The surface this antibody Fv covered on HypA, a hydrogenase maturation factor from Clostridium, was mostly one face of the N-terminal helix. Small side chains lined its first turns, charged ones followed, and a neighboring helix and loop formed the rim.

Target sequence: MHEVSMICSVIEMVEDIARENNIKKVTKVILKIGEFTCTLNSALNFAFQSIKKNTICSDAVLEIENVNARAFCDKCQREFDIKFTERQCPTCNEYSSNIISGEELLLYRIEGE

Starting Fv: VH: EVTLKESGPALVKPTQTLTLTCTFSGFSDDPHDLAIGWIRQPPGKALEWLANIRYNDSKSYNPSLKNRLTISKDTSKNQVVLTMTNMDPVDTATYYCARIERLYFAVWGQGTMVTVSS VL: DIQMTQSPSSLSASVGDRVTITCLASEDIDDQLAWYQQKPGKAPKLLIYAADNLESGVPSRFSGSGSGTDYTLTISSLQPEDFATYYCQQYYLSPRTFGGGTKVEIK

The predicted pose of the binder on its target:
């Protein structure tokens, strides 16, 4: 399951960060999740609740910040919002392959003691 | 069926950089299933974890060796590569790559013996 | 780092014997423990994950138990193919650490 793989990578990152910062109890995990990662927040939360039980995150809450997909048009030198089916620059109507956000899986912040 | 195979030099001189390649197959159609770790075992001694890499290029290193290790992947070739700098005779070991299931090592390669000697 | 201490370091046993191997973690690992079997010249093979879950294809004579810091691998009736070295490994915290191994030899 896509969300399980994402959460396993998150747990591993949290373990490393907690060790480096002498955090013994993780209470919050904040992720930035891009629109183009094709994840449902409910599925991601379900995976987190299932996987966290026997980890350093067992008492942690997961917060998800969704990031809109955006692209950059090199011809028009502008950013614009995109969707999977609507990737054309609103100025020149050309497709851009320069996606600047929306593909993130980013461990933004952890909180703990 | 998941399979993994390690390749690299059998003999390395002290101070040289070791490069090992793990070639894998049989992972599911889901590209998010890629999770590979490296573990070594000196002759007659315990296993020691080295590094992990996951589908999203997330990497984790044994902190005792972090300054010497680099892990990377080339999914177009079904390969994961480990480099270890400044090799020393104490690094003589069998090196394994393994598929990670969640957080443990589910399927192991056969291993490749690396001897560090003048 | 979490230290894993296995005991005994070796044992001699006969076919049909019940064998127990213990693994002690330096701190609570919340059942995040795997057991591996390694035969001479071969790679480790996963037997048990999450302290007591048998990996697919592993014979039912293998079982795992324990909690907290104390874990046990049991072979209920030792077979000729079970003579090997057994390792425990915690995956609760980074870095992942292994026990020193227990060599099971024919008597």
């Amino acid at each position: 399951m896509h969300e399980v793989s994402m959460i396993c990578s998150v747990i591993e990152m949290v373990e490393d960060i907690a060790r480096e910062n002498n955090i013994k109890k993780v209470t919050k995990v904040i992720l930035k999740i891009g629109e183009f990662t094709c994840t449902l927040n409910s599925a991601l939360n379900f995976a987190f609740q299932s996987i966290k039980k026997n980890t350093i995150c067992s008492d942690a809450v997961l917060e998800i910040e969704n990031v809109n997909a955006r692209a950059f048009c090199d011809k028009c030198q502008r950013e614009f919002d995109i969707k999977f089916t609507e990737r054309q620059c609103p100025t020149c109507n050309e497709y851009s392959s320069n996606i600047i956000s929306g593909e993130e899986l980013l461990l933004y912040r952890i909180e703990g003691e | 069926e998941v399979t993994l195979k390690e390749s690299g030099p059998a003999l390395v001189k002290p101070t040289q950089t070791l490069t090992l390649t793990c070639t894998f197959s049989g992972f599911s159609d889901d590209p998010h299933d890629l999770a590979i770790g490296w573990i070594r075992q000196p002759p007659g001694k315990a296993l020691e974890w080295l590094a992990n890499i996951r589908y999203n290029d997330s990497k984790s290193y044994n902190p005792s060796l972090k300054n010497r290790l680099t892990i990377s992947k080339d999914t177009s070739k079904n390969q994961v590569v480990l480099t270890m700098t400044n090799m020393d005779p104490v690094d003589t070991a069998t090196y394994y790559c393994a598929r990670i299931e969640r957080l443990y090592f589910a399927v192991w390669g056969q291993g490749t013996m690396v001897t560090v000697s003048s | 780092d979490i230290q894993m201490t296995q005991s005994p370091s070796s044992l001699s046993a006969s076919v049909g014997d019940r064998v127990t191997i213990t693994c002690l973690a330096s701190e609570d690992i919340d059942d995040q423990l795997a057991w591996y079997q390694q035969k001479p010249g071969k790679a480790p093979k996963l037997l048990i994950y999450a302290a007591d879950n048998l990996e697919s294809g592993v014979p039912s004579r293998f079982s795992g138990s324990g909690s907290g810091t104390d874990y046990t691998l049991t072979i209920s009736s030792l077979q000729p193919e079970d003579f090997a070295t057994y390792y425990c490994q915690q995956y609760y915290l980074s870095p992942r650490t292994f026990g020193g191994g227990t060599k099971v030899e024919i008597k």

Every structure and effect here was computed from a prediction of the interface, not measured. Binder residues carry H: (heavy) or L: (light), target residues have no prefix, and numbering is sequential along each chain.

The first variant was H:D33F + H:S60D + L:L93Y. H:D33 had grazed S5, H:S60 had touched E12 and hydrogen-bonded to D16, and L:L93 had rested on I56. Predicted affinity fell sharply, with no reliable pose. An aspartate facing E12 and D16 may have been repelled, though either aromatic could also have hurt.

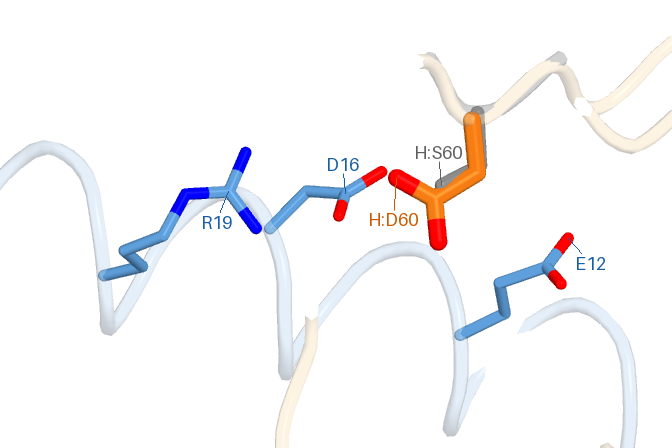
H:S60D overlaid on the earlier pose near E12, D16 and R19, with the old side chain gray, the new one orange and target residues blue. Only one of the repeated predictions is pictured each time, with dashes for its possible hydrogen bonds; the description keeps to bonds found in a majority of the models.

H:H32W + H:D33G + H:R54Y replaced a histidine hydrogen-bonded to H2, the aspartate near S5, and an arginine that lay across C8 and S9 and salt-bridged E12. It scored far below the start. Without a dependable structure, the cause remained open.

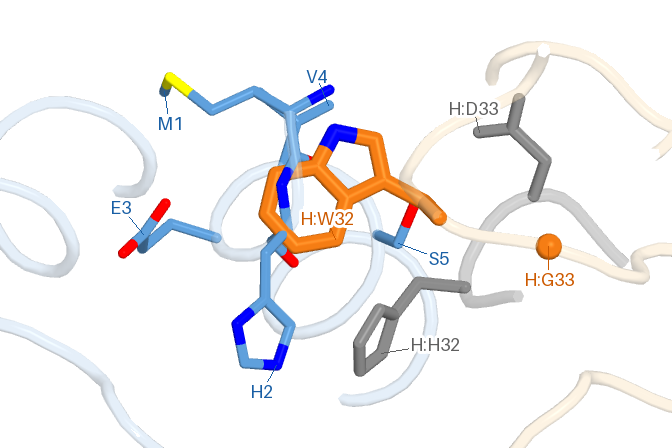
H:H32W + H:D33G on the earlier pose, beside M1 through S5.

H:H32Y + H:R102Y changed the same histidine and a CDR-H3 arginine touching C8. Predicted affinity rose, and both edits were kept. H:Y32 lost the hydrogen bond to H2 but still packed there and kept a backbone bond to S5. H:Y102 reached I51 as well as C8, so better cover of that nonpolar patch may have contributed.

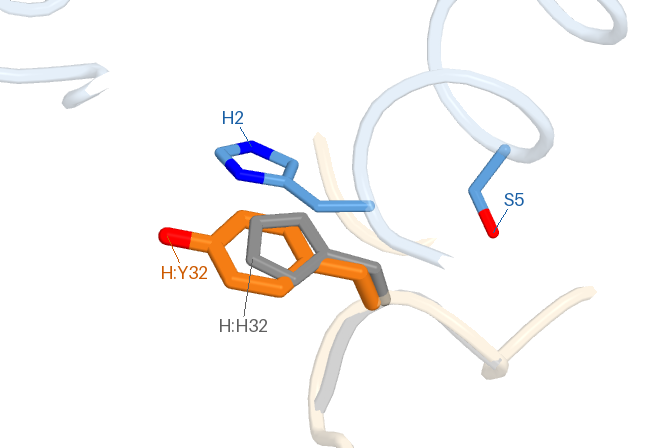
H:H32Y beside H2 and S5.

H:N52Y + L:R96K altered a hydrogen-bond partner of E12 and a salt-bridge partner of E15. The variant scored far below the best design so far and could not be placed with confidence. Tyrosine may have crowded E12, and lysine, although positive, lacks arginine's broad hydrogen-bonding head.

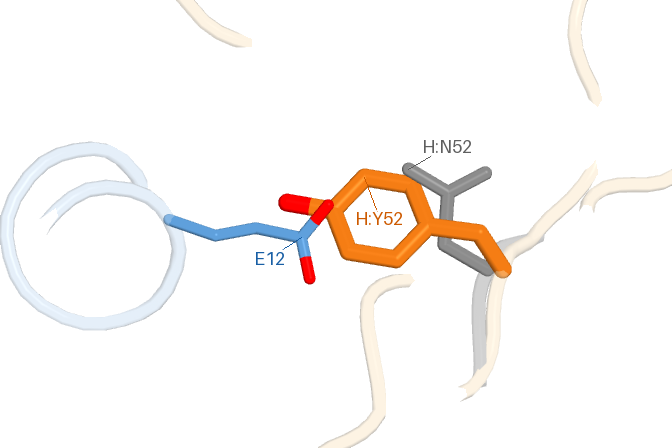
H:N52Y on the earlier pose, next to E12.

In H:Y102W + L:S94D, the old tyrosine had covered C8 and I51, while the serine had touched E15 and hydrogen-bonded to D16 and R19. Predicted affinity dropped steeply, and the pose was uncertain. A new negative charge beside E15 and D16 was a plausible cause, as was the larger ring.

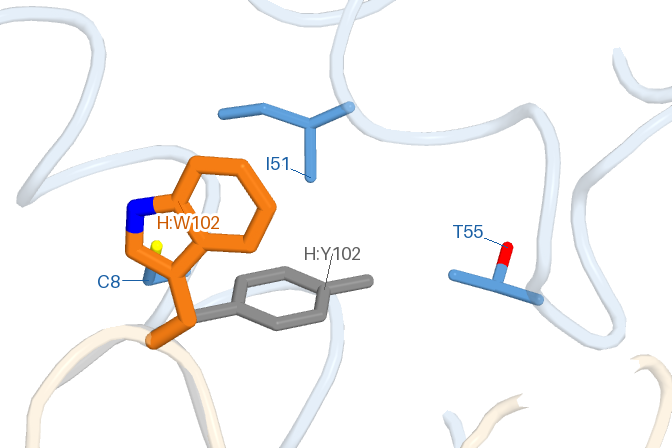
H:Y102W on the earlier pose, with C8, I51 and T55.

H:Y32R + H:D33A removed the ring against H2 and an aspartate with no steady contact. The result was a large fall in predicted affinity. Yet H:R32 kept both the H2 contact and the backbone bond to S5, and H:A33 merely brushed S5, so the contacts did not explain the loss.

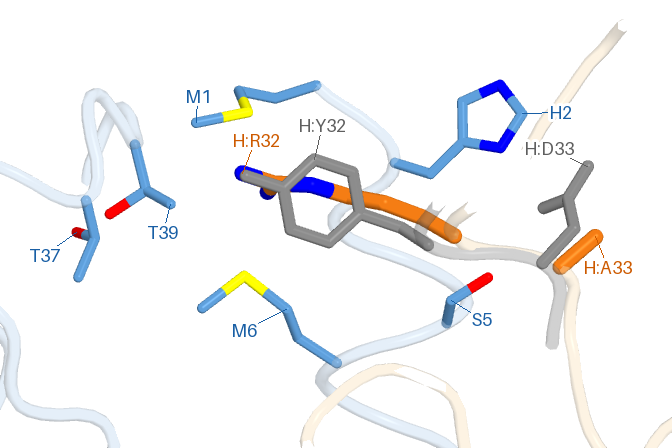
H:Y32R + H:D33A near H2, S5, M6 and T37.

H:Y32W + H:S58Y + L:Q32R enlarged the tyrosine on H2, a serine skimming S9 and M13, and a glutamine against N54. This combination scored far lower and gave no trustworthy pose. The added bulk may have been too much at any of these sites.

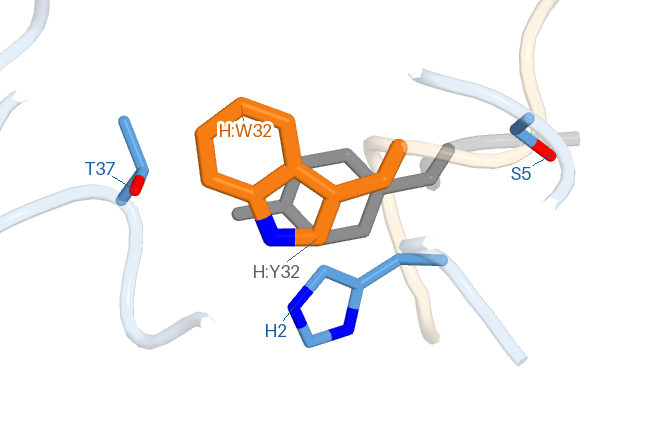
H:Y32W with H2, S5 and T37.

H:Y32E + H:R54H exchanged the ring on H2 for an acid and shortened the residue spanning C8, S9 and E12. Predicted affinity fell a long way, leaving the geometry unresolved. Both edits probably sacrificed packing, and a mostly neutral histidine would be unlikely to keep the E12 salt bridge.

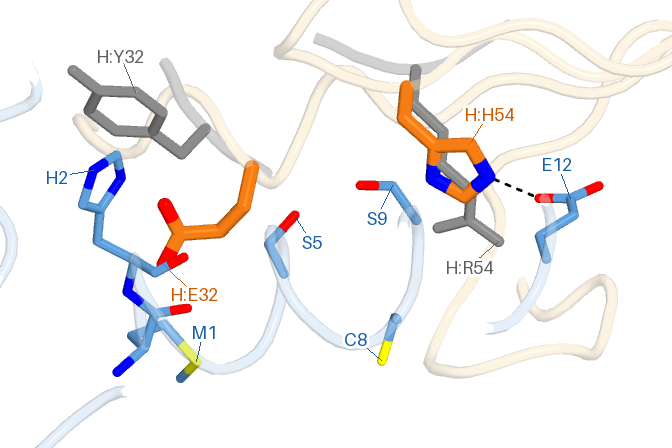
H:Y32E + H:R54H among H2, S5, C8, S9 and E12.

H:R54W + H:Y55F changed that arginine again, along with the neighboring tyrosine on S5 and M6. It scored above the best design so far and took its place. H:W54 packed against C8 and S9 and hydrogen-bonded to E12, while H:F55 stayed on S5 and M6. Elsewhere, L:R96 gained a salt bridge to E12, and L:S94 a backbone bond to E15. Tryptophan offers a broad face for small helix residues and an NH for a carboxylate, which may have suited this spot, though neither edit was tested alone.

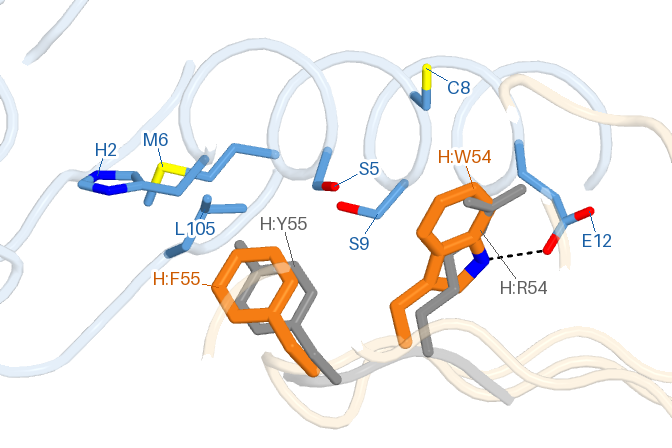
H:R54W + H:Y55F with S5, M6, C8, S9 and E12.

H:Y102R + L:R96Q took away the ring on C8 and I51 and the arginine now bridging E12 and E15. Predicted affinity fell heavily, and no clear pose emerged. Leaving those glutamates without their positive partner probably compounded a loss of nonpolar packing.

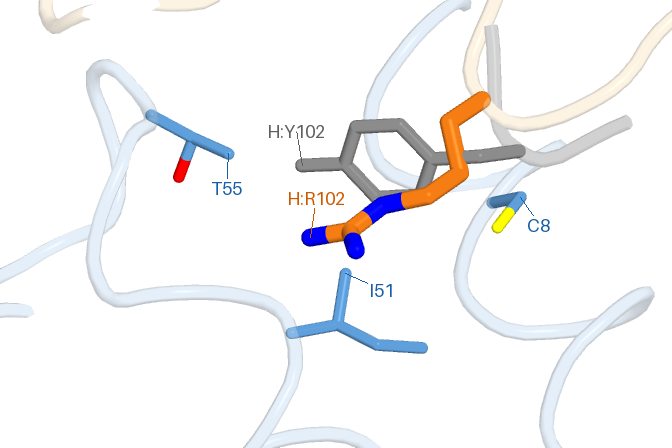
H:Y102R on the earlier pose, near C8, I51 and T55.

Next came H:W54N + H:L103H + L:D30Y. The tryptophan had covered C8 and S9 and bonded to E12, the leucine had lain loosely by C8, I11, E12 and E15, and the aspartate had hydrogen-bonded to N54. The variant scored far below the best design so far. Its placement was unreliable, but losing the broad tryptophan face was one likely cost.

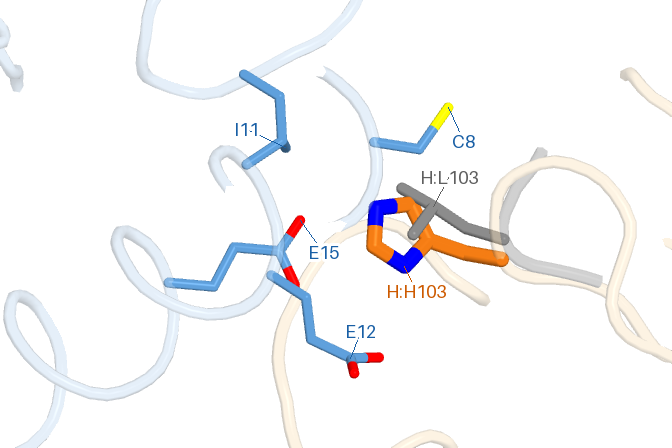
H:L103H on the earlier pose, facing C8, I11, E12 and E15.

H:Y32H + L:S94D restored the original histidine at the H2 contact and replaced a serine hydrogen-bonded to E15, D16 and R19. Predicted affinity plunged, with no convincing pose. Both variants containing L:S94D had now fared badly, which suggested repulsion by the acidic stretch without isolating it.

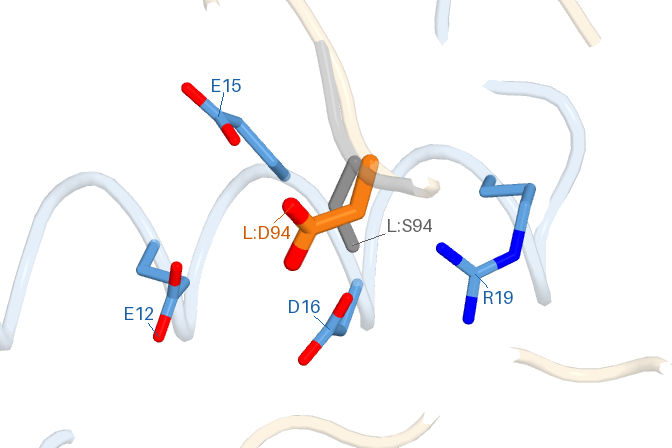
L:S94D on the earlier pose, with E12, E15, D16 and R19.

H:S60Y + H:Y102L + L:R96K edited the serine at E12 and D16, the ring on C8 and I51, and the arginine paired with E12 and E15. It scored far lower and yielded no dependable contacts. Tyrosine may not have fitted the serine's space, and lysine may again have been a poor substitute for arginine.

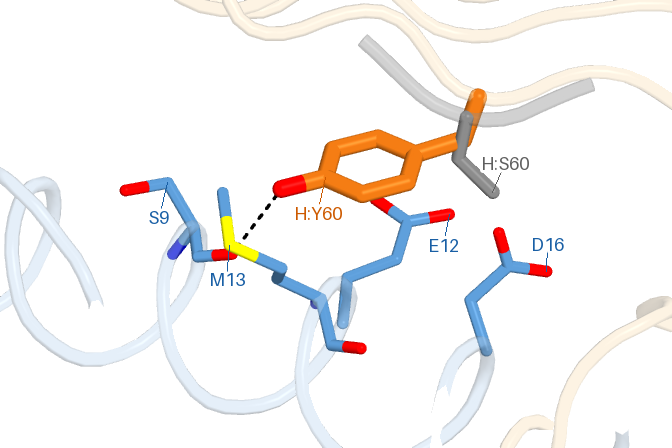
H:S60Y beside S9, E12, M13 and D16.

H:N56Y + H:L103R + L:D30L replaced an asparagine hydrogen-bonded to S9, the loosely seated CDR-H3 leucine, and the aspartate bonded to N54. Predicted affinity rose, and all three edits were carried forward. H:Y56 packed against M6, T37 and L105 and hydrogen-bonded to the T37 backbone. H:R103 touched C8 and formed a salt bridge with E15, while L:L30 kept only packing on N54.

Nearby, H:S58 gained a hydrogen bond to S9 and H:S60 one to E12, although H:Y32 lost its bond to S5 and H:W54 its contact with C8. The wider footprint and new charge pair plausibly outweighed the losses.

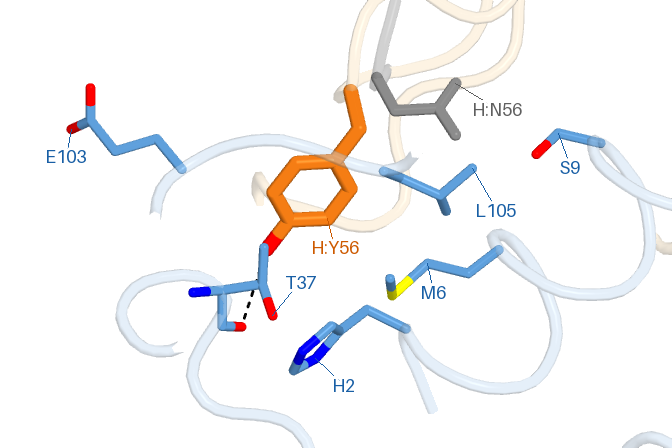
H:N56Y with M6, S9, T37 and L105.

H:Y56F + L:S94N removed the hydroxyl from the ring bonded to T37 and lengthened the serine bonded to E15, D16 and R19. It scored below the best design so far. H:F56 kept its packing and added H2 but lost the T37 hydrogen bond. L:N94 bonded to E12 instead of D16, H:S60 also let go of D16, and L:L93 left I56. Either edit's lost polar contacts could have accounted for the decline.

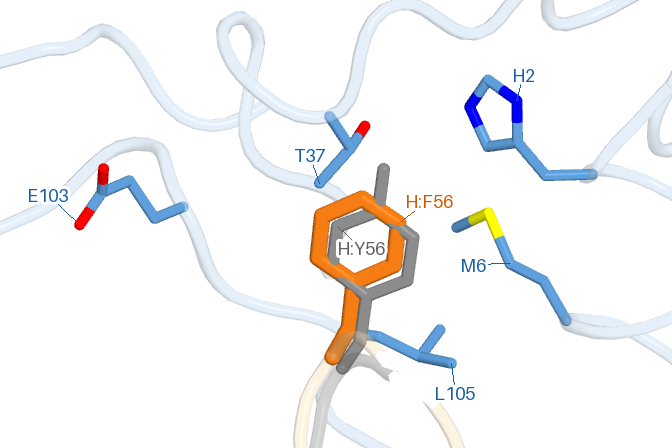
H:Y56F with H2, M6, T37 and L105.

H:Y56N + H:R103I exchanged the ring on M6, T37 and L105 and the arginine paired with E15. Predicted affinity fell sharply, and the complex had no reliable pose. The variant presumably gave up both that packing and the salt bridge.

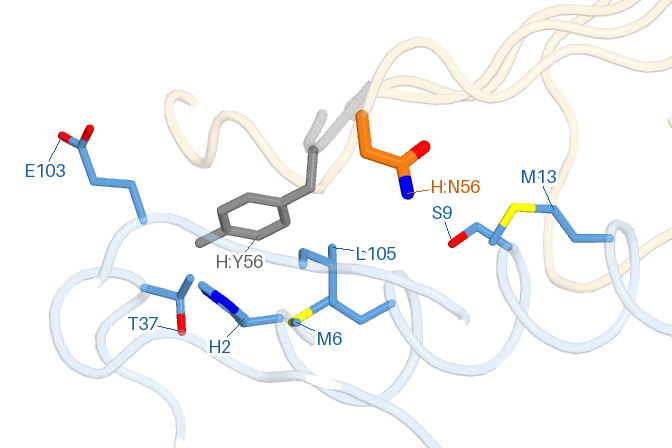
H:Y56N near M6, S9, T37 and L105.

The best design overall carried H:H32Y + H:R54W + H:Y55F + H:N56Y + H:R102Y + H:L103R + L:D30L. It scored far above the start, with a confidently predicted interface.

Its sequence: VH: EVTLKESGPALVKPTQTLTLTCTFSGFSDDPYDLAIGWIRQPPGKALEWLANIWFYDSKSYNPSLKNRLTISKDTSKNQVVLTMTNMDPVDTATYYCARIEYRYFAVWGQGTMVTVSS VL: DIQMTQSPSSLSASVGDRVTITCLASEDILDQLAWYQQKPGKAPKLLIYAADNLESGVPSRFSGSGSGTDYTLTISSLQPEDFATYYCQQYYLSPRTFGGGTKVEIK

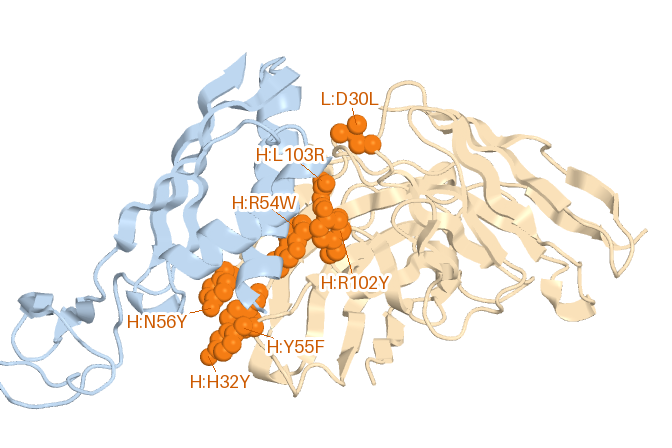
The whole final complex, with the target pale blue, the binder pale orange and side chains that differ from the start as orange spheres.

Because every variant combined edits, the preferences at single positions remain inferences. The predictions favored aromatics over the target's small and nonpolar residues: H:Y32 on H2, H:W54 across S9 toward E12, H:Y102 on C8 and I51, and H:Y56 on M6, T37 and L105, with its hydroxyl available to the T37 backbone. Along the acidic stretch they favored arginines, H:R103 for E15 and L:R96 for E12, supported by small polar side chains at H:N52, H:S60 and L:S94 that hydrogen-bonded to E12 or D16. At the rim, a leucine against N54 was tolerated in place of a hydrogen-bonding aspartate.

The predictions disfavored variants that put acids or larger side chains at those small polar positions, replaced L:R96, or swapped the tyrosines for other residues, even other aromatics. The modelled preference was for well-fitted rings at the start of the helix and on its flanks, with positive charge and compact hydrogen-bond donors facing its acids.